Student: Which sequences are we starting from?

Tutor: The target is the MutT protein from Sporolactobacillaceae: MIRVDVAYAIILDEKQEKILMVENNRGNHNEWSLPGGEREKGETLEEAVTREVQEETGLAVEVGDVFSVNETFLDEQTHALFITMWANITGGTQEIQRPEEILAIEWKSLEEADRLMPYFPNGISALIQKHSNAVYHFESKV

The starting design is a 74-residue minibinder: DRVRELVDEALRKYPAIDAGTAERYMRNLDDLASADPDELFEAYLEIAAKLSNEDLRDFRREFPVPMGLAYRRR

Here is the predicted structure of the unmutated complex.
């Protein structure tokens, strides 16, 4: 069984009215998503989120608790977890770091984010309004 | 024919959607192993452009897109 872990960041503005999104170059189309990507070998979820946010947006973040988990089997041999984490900006300058992959960085209203991300059936705004979270606790690497 | 049934249901409930677009969407959701993520998301955006926020929410609930199709393995 092949395991794939993908880590995403929920980053809200100070007023909690807008969410940070990136426009991905998918070749035949562009796709807005949360900042994030595949966890690399040896990384914790916190490390993966921190790295992906910096690589895509130039921003430094402090990673908080789990916002949500999506689970799917991509095929009979591949099991995927998509872990979305709360995060807050602590530094950096918002700037596209990988222009071949990331076309734009924008703060989207929660209504627009709901329309852009079909994989939250009730909308990401509903989960935000309910304060969706679970404790994230890193214990150790062994 | 499962895809035809899904398309017919979608067009009855959401008559503003283009029939060809609905077919591309449902075909890709019906067989995830053979799905083309570009085709699926292009169809989704075309559907989203035709629906109100309320109808799009209902559509997403009835015909959800797995997060795994938004992710591409390299």
């Amino acid at each position: 069984m092949i395991r794939v872990d993908v880590a995403y960041a929920i980053i809200l503005d100070e007023k909690q009215e807008k969410i940070l999104m990136v426009e991905n170059n998918r070749g035949n189309h562009n796709e807005w998503s949360l900042p994030g990507g595949e966890r690399e070998k040896g990384e914790t979820l916190e490390e993966a989120v921190t790295r992906e946010v910096q690589e895509e947006t130039g921003l430094a973040v402090e990673v908080g608790d789990v916002f949500s988990v999506n689970e799917t089997f991509l095929d009979e041999q591949t099991h995927a977890l998509f872990i979305t984490m709360w995060a807050n900006i602590t530094g950096g300058t918002q700037e596209i770091q990988r222009p071949e992959e990331i076309l734009a960085i924008e703060w989207k209203s929660l209504e627009e984010a709901d329309r852009l991300m079909p994989y939250f059936p009730n909308g990401i705004s509903a989960l935000i309004q309910k304060h969706s979270n679970a404790v994230y606790h890193f214990e150790s690497k062994v | 024919d499962r895809v035809r049934e899904l398309v017919d249901e979608a067009l009855r409930k959401y008559p503003a959607i283009d029939a060809g677009t609905a077919e591309r969407y449902m075909r890709n959701l019906d067989d995830l192993a053979s799905a083309d993520p570009d085709e699926l998301f292009e169809a989704y955006l075309e559907i989203a452009a035709k629906l109100s926020n309320e109808d799009l929410r209902d559509f997403r609930r009835e015909f959800p897109v797995p997060m795994g199709l938004a992710y591409r393995r390299r």

Student: Where do they meet?

Tutor: The binder's third and fourth helices lie against the target's stretch from E111 to N122, with the third also reaching N28, H29 and E31. The binder's tail crosses target strands carrying V4, V6, Y8 and F82. All structures here are computed, and each effect comes from a model's assessment of the interface, not from measurement.

Student: What does R to Q at position 72 do? This tail arginine rests against the target's R26, another positive charge.

Tutor: Predicted affinity is essentially unchanged, so the starting design remains the template, the best so far on which each variant is built. Q72 leaves R26 and touches the target's L74. Relief from repulsion may be offset by lost packing.

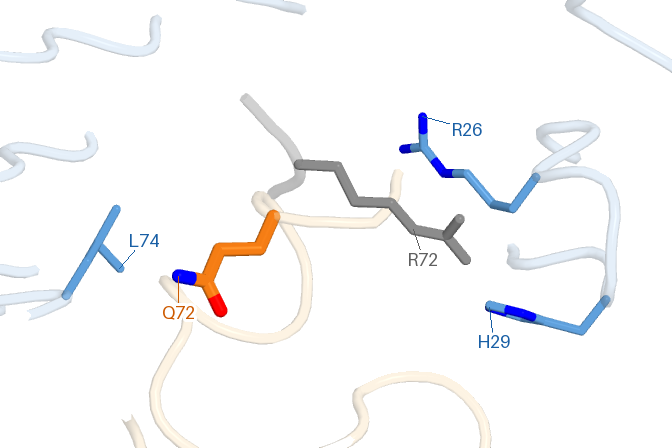
R to Q at position 72 near the target's R26, H29 and L74, with the old side chain gray, the new one orange and target residues blue. Throughout, dashed lines are the polar contacts of just the one model drawn; the discussion ignores those that don't recur across predictions.

Student: And F to Y at position 41, in the third helix, where the ring meets the target's H29, E31 and P118?

Tutor: Predicted affinity increases sharply, and this variant becomes the template. Y41 keeps E31 and P118, leaves H29, and hydrogen bonds to the target's backbone at L116. The added hydroxyl probably anchors the ring. Elsewhere, the binder's R72 and R73 gain salt bridges to the target's E31 and D75.

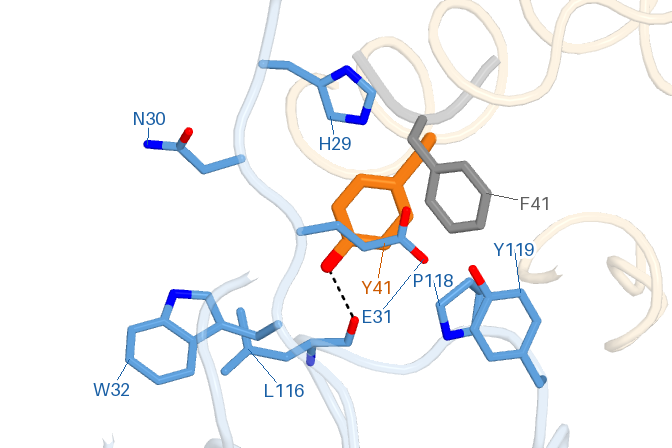
F to Y at position 41, with the target's H29, E31, L116 and P118.

Student: The binder's loop residue S52 only grazes the target's R115. What about S to M at position 52?

Tutor: Predicted affinity decreases greatly, and the model no longer places the binder with confidence. There are thus no reliable new contacts to read. The loop may need a small or polar residue, but that is a guess.

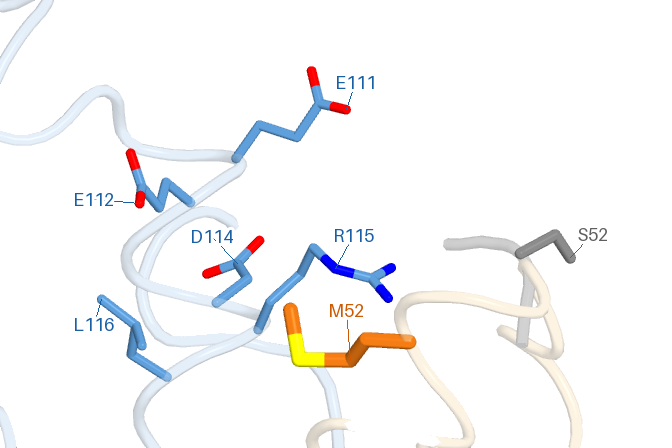
S to M at position 52, laid onto the template's pose near the target's E111, D114 and R115.

Student: In the tail, M67 nestles among the target's Y8, N70, F82, Y119 and F120. How does M to V at position 67 fare?

Tutor: It decreases predicted affinity. V67 holds on to N70, F82 and Y119 but loses Y8 and F120. A short, branched side chain probably underfills this largely aromatic pocket.

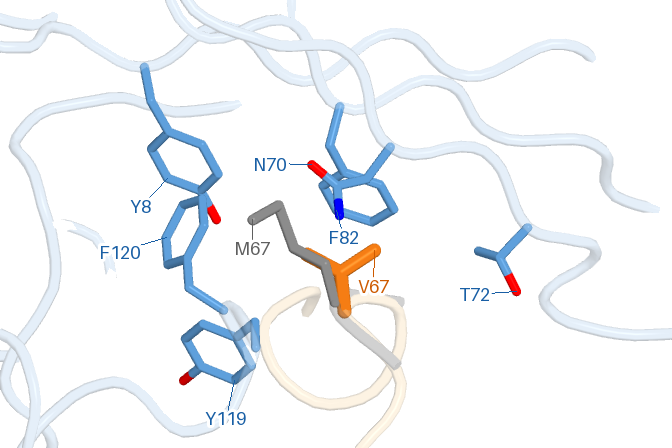
M to V at position 67, among the target's Y8, N70, F82, Y119 and F120.

Student: What about R to E at position 72? The arginine now pairs with the target's E31 while still touching R26.

Tutor: Predicted affinity decreases. E72 still lies against R26, but the salt bridge is gone, and a negative charge probably suits the vicinity of E31 poorly. The harmless glutamine was uncharged, and it replaced an arginine that had no such bridge.

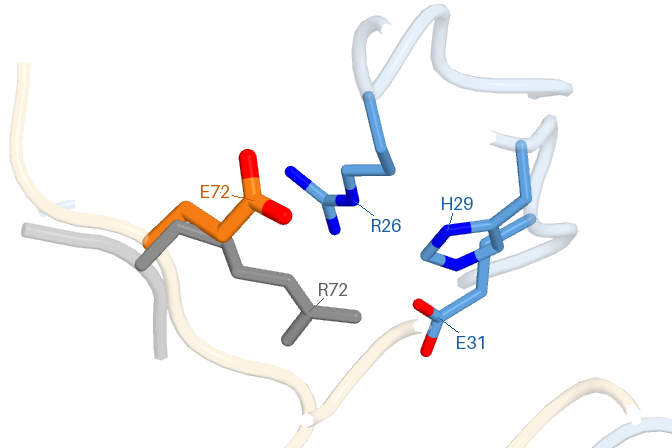
R to E at position 72, with the target's R26, H29 and E31.

Student: And P to Y at position 66, a tail residue that just brushes the target's Y119?

Tutor: Here too predicted affinity decreases. Y66 makes hardly any contact either, and the binder's neighboring V65 loses its hold on Y119. Proline's rigidity may help keep the tail in position.

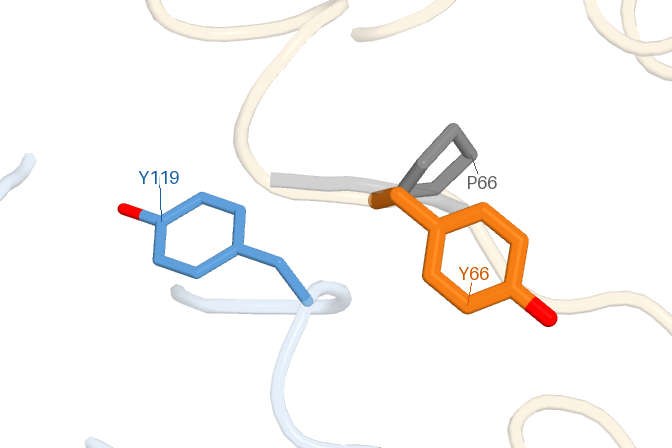
P to Y at position 66, beside the target's Y119.

Student: Y41 sits against the target's E31 and P118 and bonds to the L116 backbone. What happens with Y to R at position 41?

Tutor: There is a large decrease in predicted affinity. R41 forms a salt bridge with E31, but the binder's R72 loses its own, and the P118 contact and L116 bond disappear. A charge pair apparently cannot replace the anchored ring.

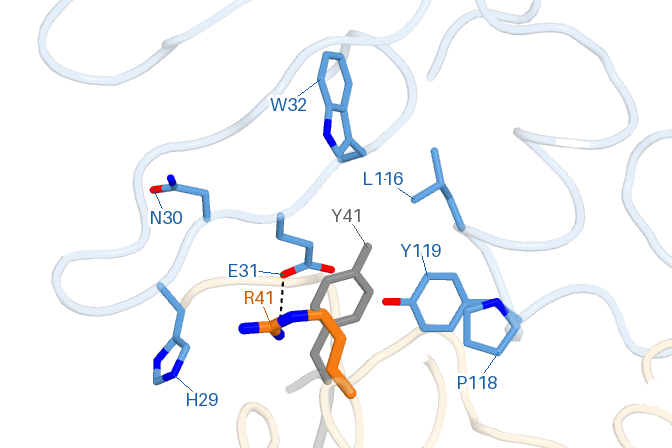
Y to R at position 41, with the target's E31, L116 and P118.

Student: What about M to F at position 67, where methionine touches the target's Y8, N70, F82, Y119 and F120?

Tutor: Predicted affinity holds about level, and the template keeps methionine. F67 retains all those partners except Y8. Since valine loses F120 as well, enough hydrophobic bulk to reach F120 may be what counts.

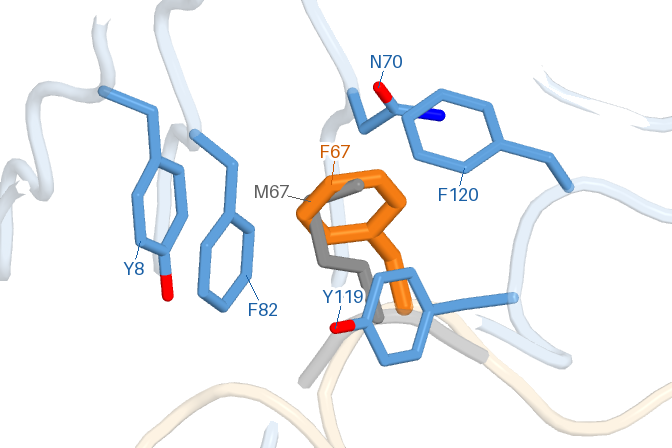
M to F at position 67, among the target's Y8, N70, F82, Y119 and F120.

Student: In the third helix, L45 scarcely reaches the target's L116. What does L to M at position 45 do?

Tutor: Predicted affinity increases, giving a new template with both Y41 and M45. Methionine settles against L116, probably because its longer, flexible chain spans a gap that leucine leaves. The binder's M67 loses contact with the target's Y8, which suggests that contact is dispensable.

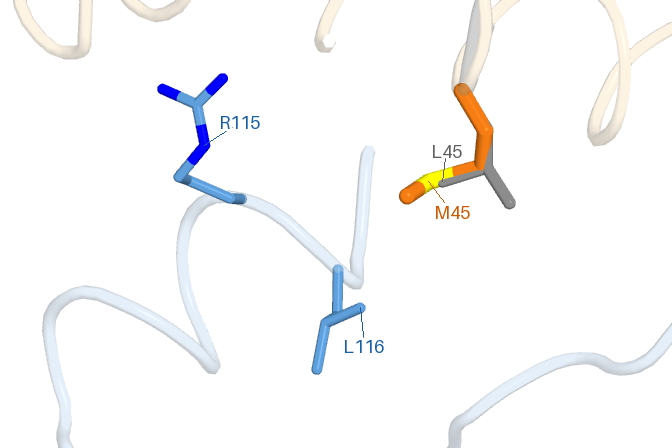
L to M at position 45, with the target's R115 and L116.

Student: And Y to E at position 41, replacing the ring that touches the target's E31 and P118 and bonds to L116?

Tutor: Predicted affinity decreases steeply. E41 touches H29 and E31 but loses both P118 and the backbone bond. It also puts a negative charge beside E31, which probably compounds the loss.

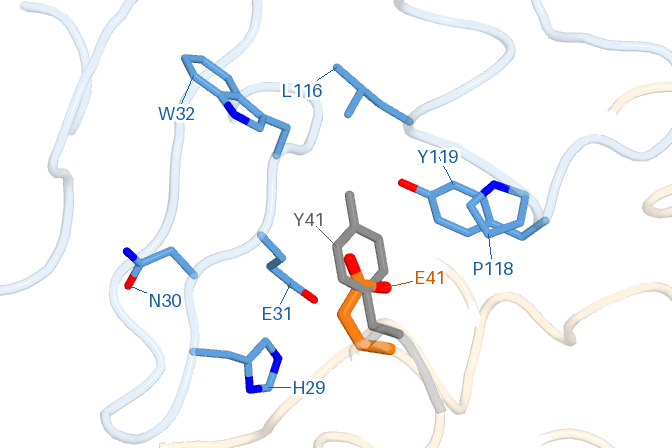
Y to E at position 41, with the target's H29, E31, L116 and P118.

Student: L56, in the fourth helix, leans on the target's R115. What about L to V at position 56?

Tutor: The substitution decreases predicted affinity. V56 hardly reaches R115. Arginine's long carbon stem offers a nonpolar surface, and valine seems too short to cover it.

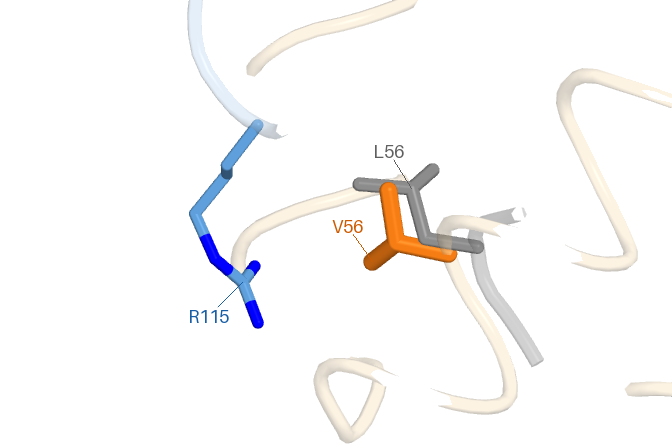
L to V at position 56, beside the target's R115.

Student: What about Y to F at position 44? This third-helix tyrosine lies against the target's R115 and P118 and hydrogen bonds to the R115 backbone.

Tutor: Predicted affinity decreases by a wide margin. F44 keeps only P118, and the binder's R60 also loses its bond to the target's P121 backbone. As only a hydroxyl is removed, that group probably helps seat the helix.

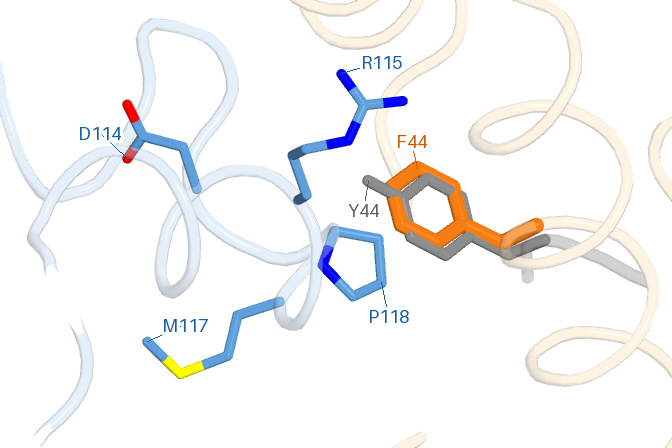
Y to F at position 44, with the target's D114, R115, M117 and P118.

Student: And Y to F at position 41, with M45 now present? The tyrosine still contacts the target's E31, P118 and L116 backbone.

Tutor: The result is a large decrease in predicted affinity. F41 rests on H29 and E31, with neither the P118 contact nor the L116 bond. This mirrors the earlier gain and again points to the hydroxyl. Phenylalanine, arginine and glutamate all lack that bond.

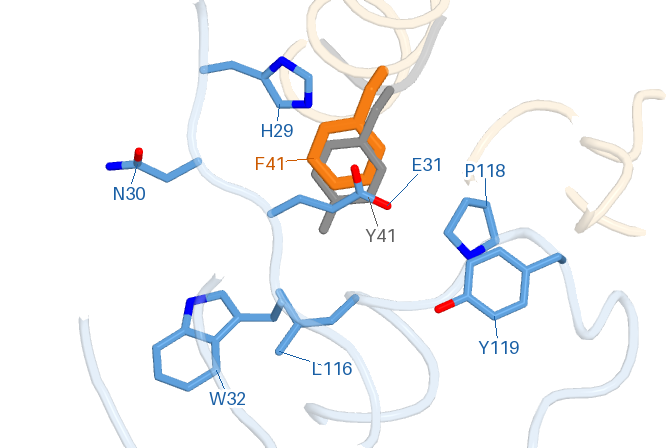
Y to F at position 41, with the target's H29, E31, L116 and P118.

Student: The binder's D38, in the third helix, touches the target's H29 and sits near the like-charged E31. What does D to I at position 38 do?

Tutor: Predicted affinity decreases heavily. I38 still touches H29 and removes the charge clash, so the contacts don't explain the loss. A branched hydrophobic residue may be ill suited to this polar loop of the target.

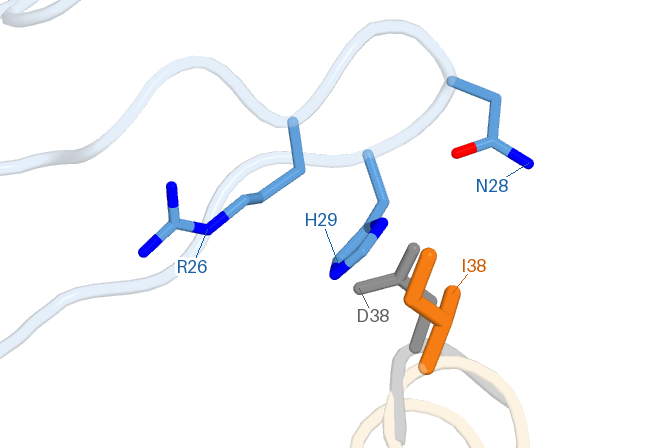
D to I at position 38, with the target's R26, N28 and H29.

Student: And D to E at position 38, from that same spot by the target's H29 and E31?

Tutor: Predicted affinity decreases, though less than with isoleucine. The glutamate still touches H29, but the binder's E42 loses its hydrogen bond to that histidine. Together, the two variants suggest that both polarity and short length matter here.

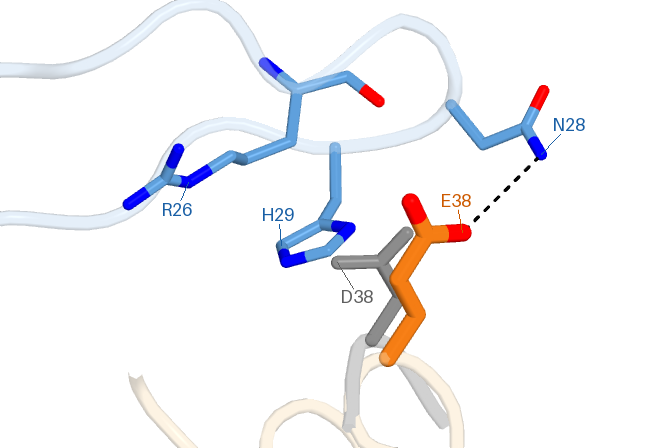
D to E at position 38, with the target's R26, N28 and H29.

Student: A48, in the third helix, hydrogen bonds through its backbone to the target's R115. What about A to T at position 48?

Tutor: No clear change in predicted affinity follows, so alanine stays. T48 keeps the bond and adds side-chain contact with R115, which apparently contributes little.

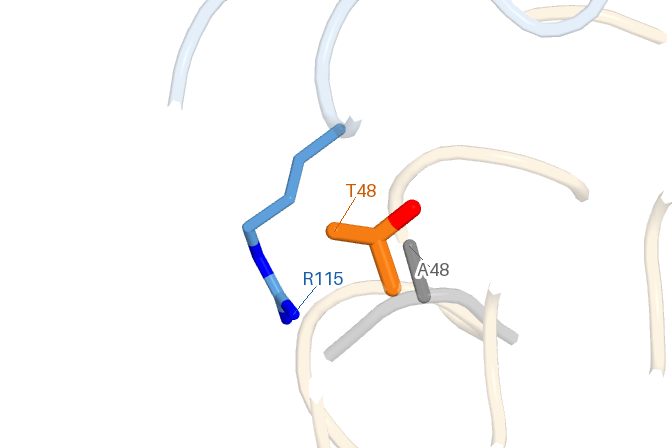
A to T at position 48, beside the target's R115.

Student: The binder's loop residue L51 also bonds to the target's R115 through its backbone. How does L to F at position 51 fare?

Tutor: Predicted affinity stays about the same, and leucine is kept. F51 makes the same bond and nothing more, probably because the side chain lies clear of the target.

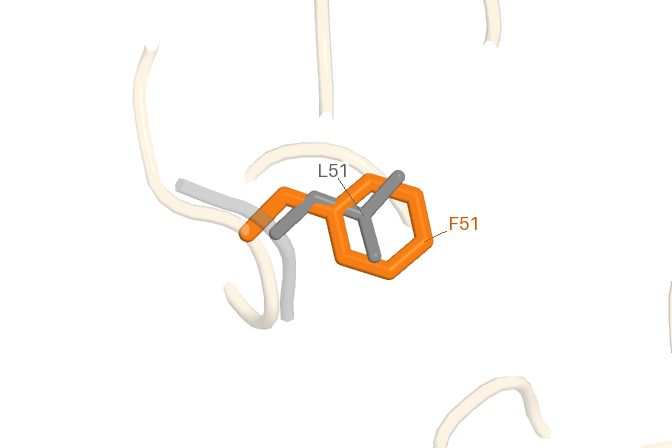
L to F at position 51, with no target residue close enough to be drawn.

Student: What about Y to L at position 71? This tail tyrosine contacts the target's V4, V6, E38, L74 and F82, with a hydrogen bond to that E38.

Tutor: Predicted affinity decreases. L71 keeps the four hydrophobic partners but loses the target's E38, and the binder's R72 loses its bridge to E31. Tyrosine probably fits because it serves both the nonpolar patch and its charged edge.

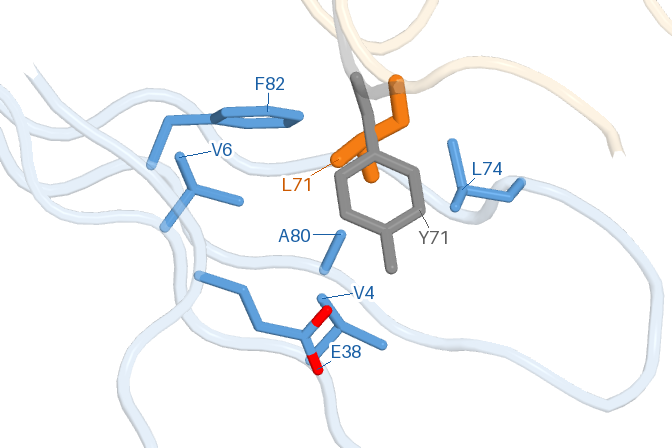
Y to L at position 71, with the target's V4, V6, E38, L74 and F82.

Student: Which design comes out best overall?

Tutor: The template carrying F to Y at position 41 and L to M at position 45. Its predicted affinity is far above that of the start, and its interface is modelled with confidence.

Its sequence is: DRVRELVDEALRKYPAIDAGTAERYMRNLDDLASADPDELYEAYMEIAAKLSNEDLRDFRREFPVPMGLAYRRR

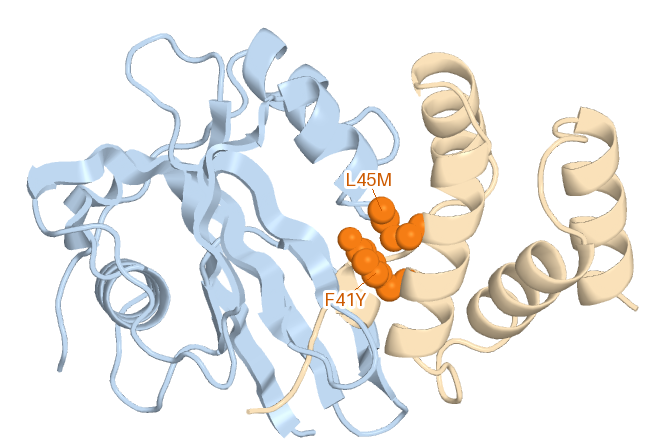
The final complex, with the target pale blue, the binder pale orange and the side chains that differ from the start as orange spheres.

Student: So what does this target want from a binder?

Tutor: Above all, the predictions favor tyrosines at binder positions 41 and 44, with rings against the target's P118 and hydrogen bonds to its backbone at L116 and R115. They also favor nonpolar side chains with enough reach: methionine at 45 for the target's L116, leucine at 56 for its R115, and methionine or phenylalanine at 67 for its aromatic pocket. Tyrosine at 71 suits the patch bordered by the target's E38. The binder's N53, R60 and R61 add hydrogen bonds, though no variant tests them.

The predictions also favor keeping the binder's D38, S52 and P66, for less certain reasons. Positions 48 and 51, which bond through their backbones, tolerate the substitutions tried. Avoid removing the hydroxyl at 41 or 44, shortening 56 or 67, placing a charge at 41, or putting a negative charge at 72 near the target's E31.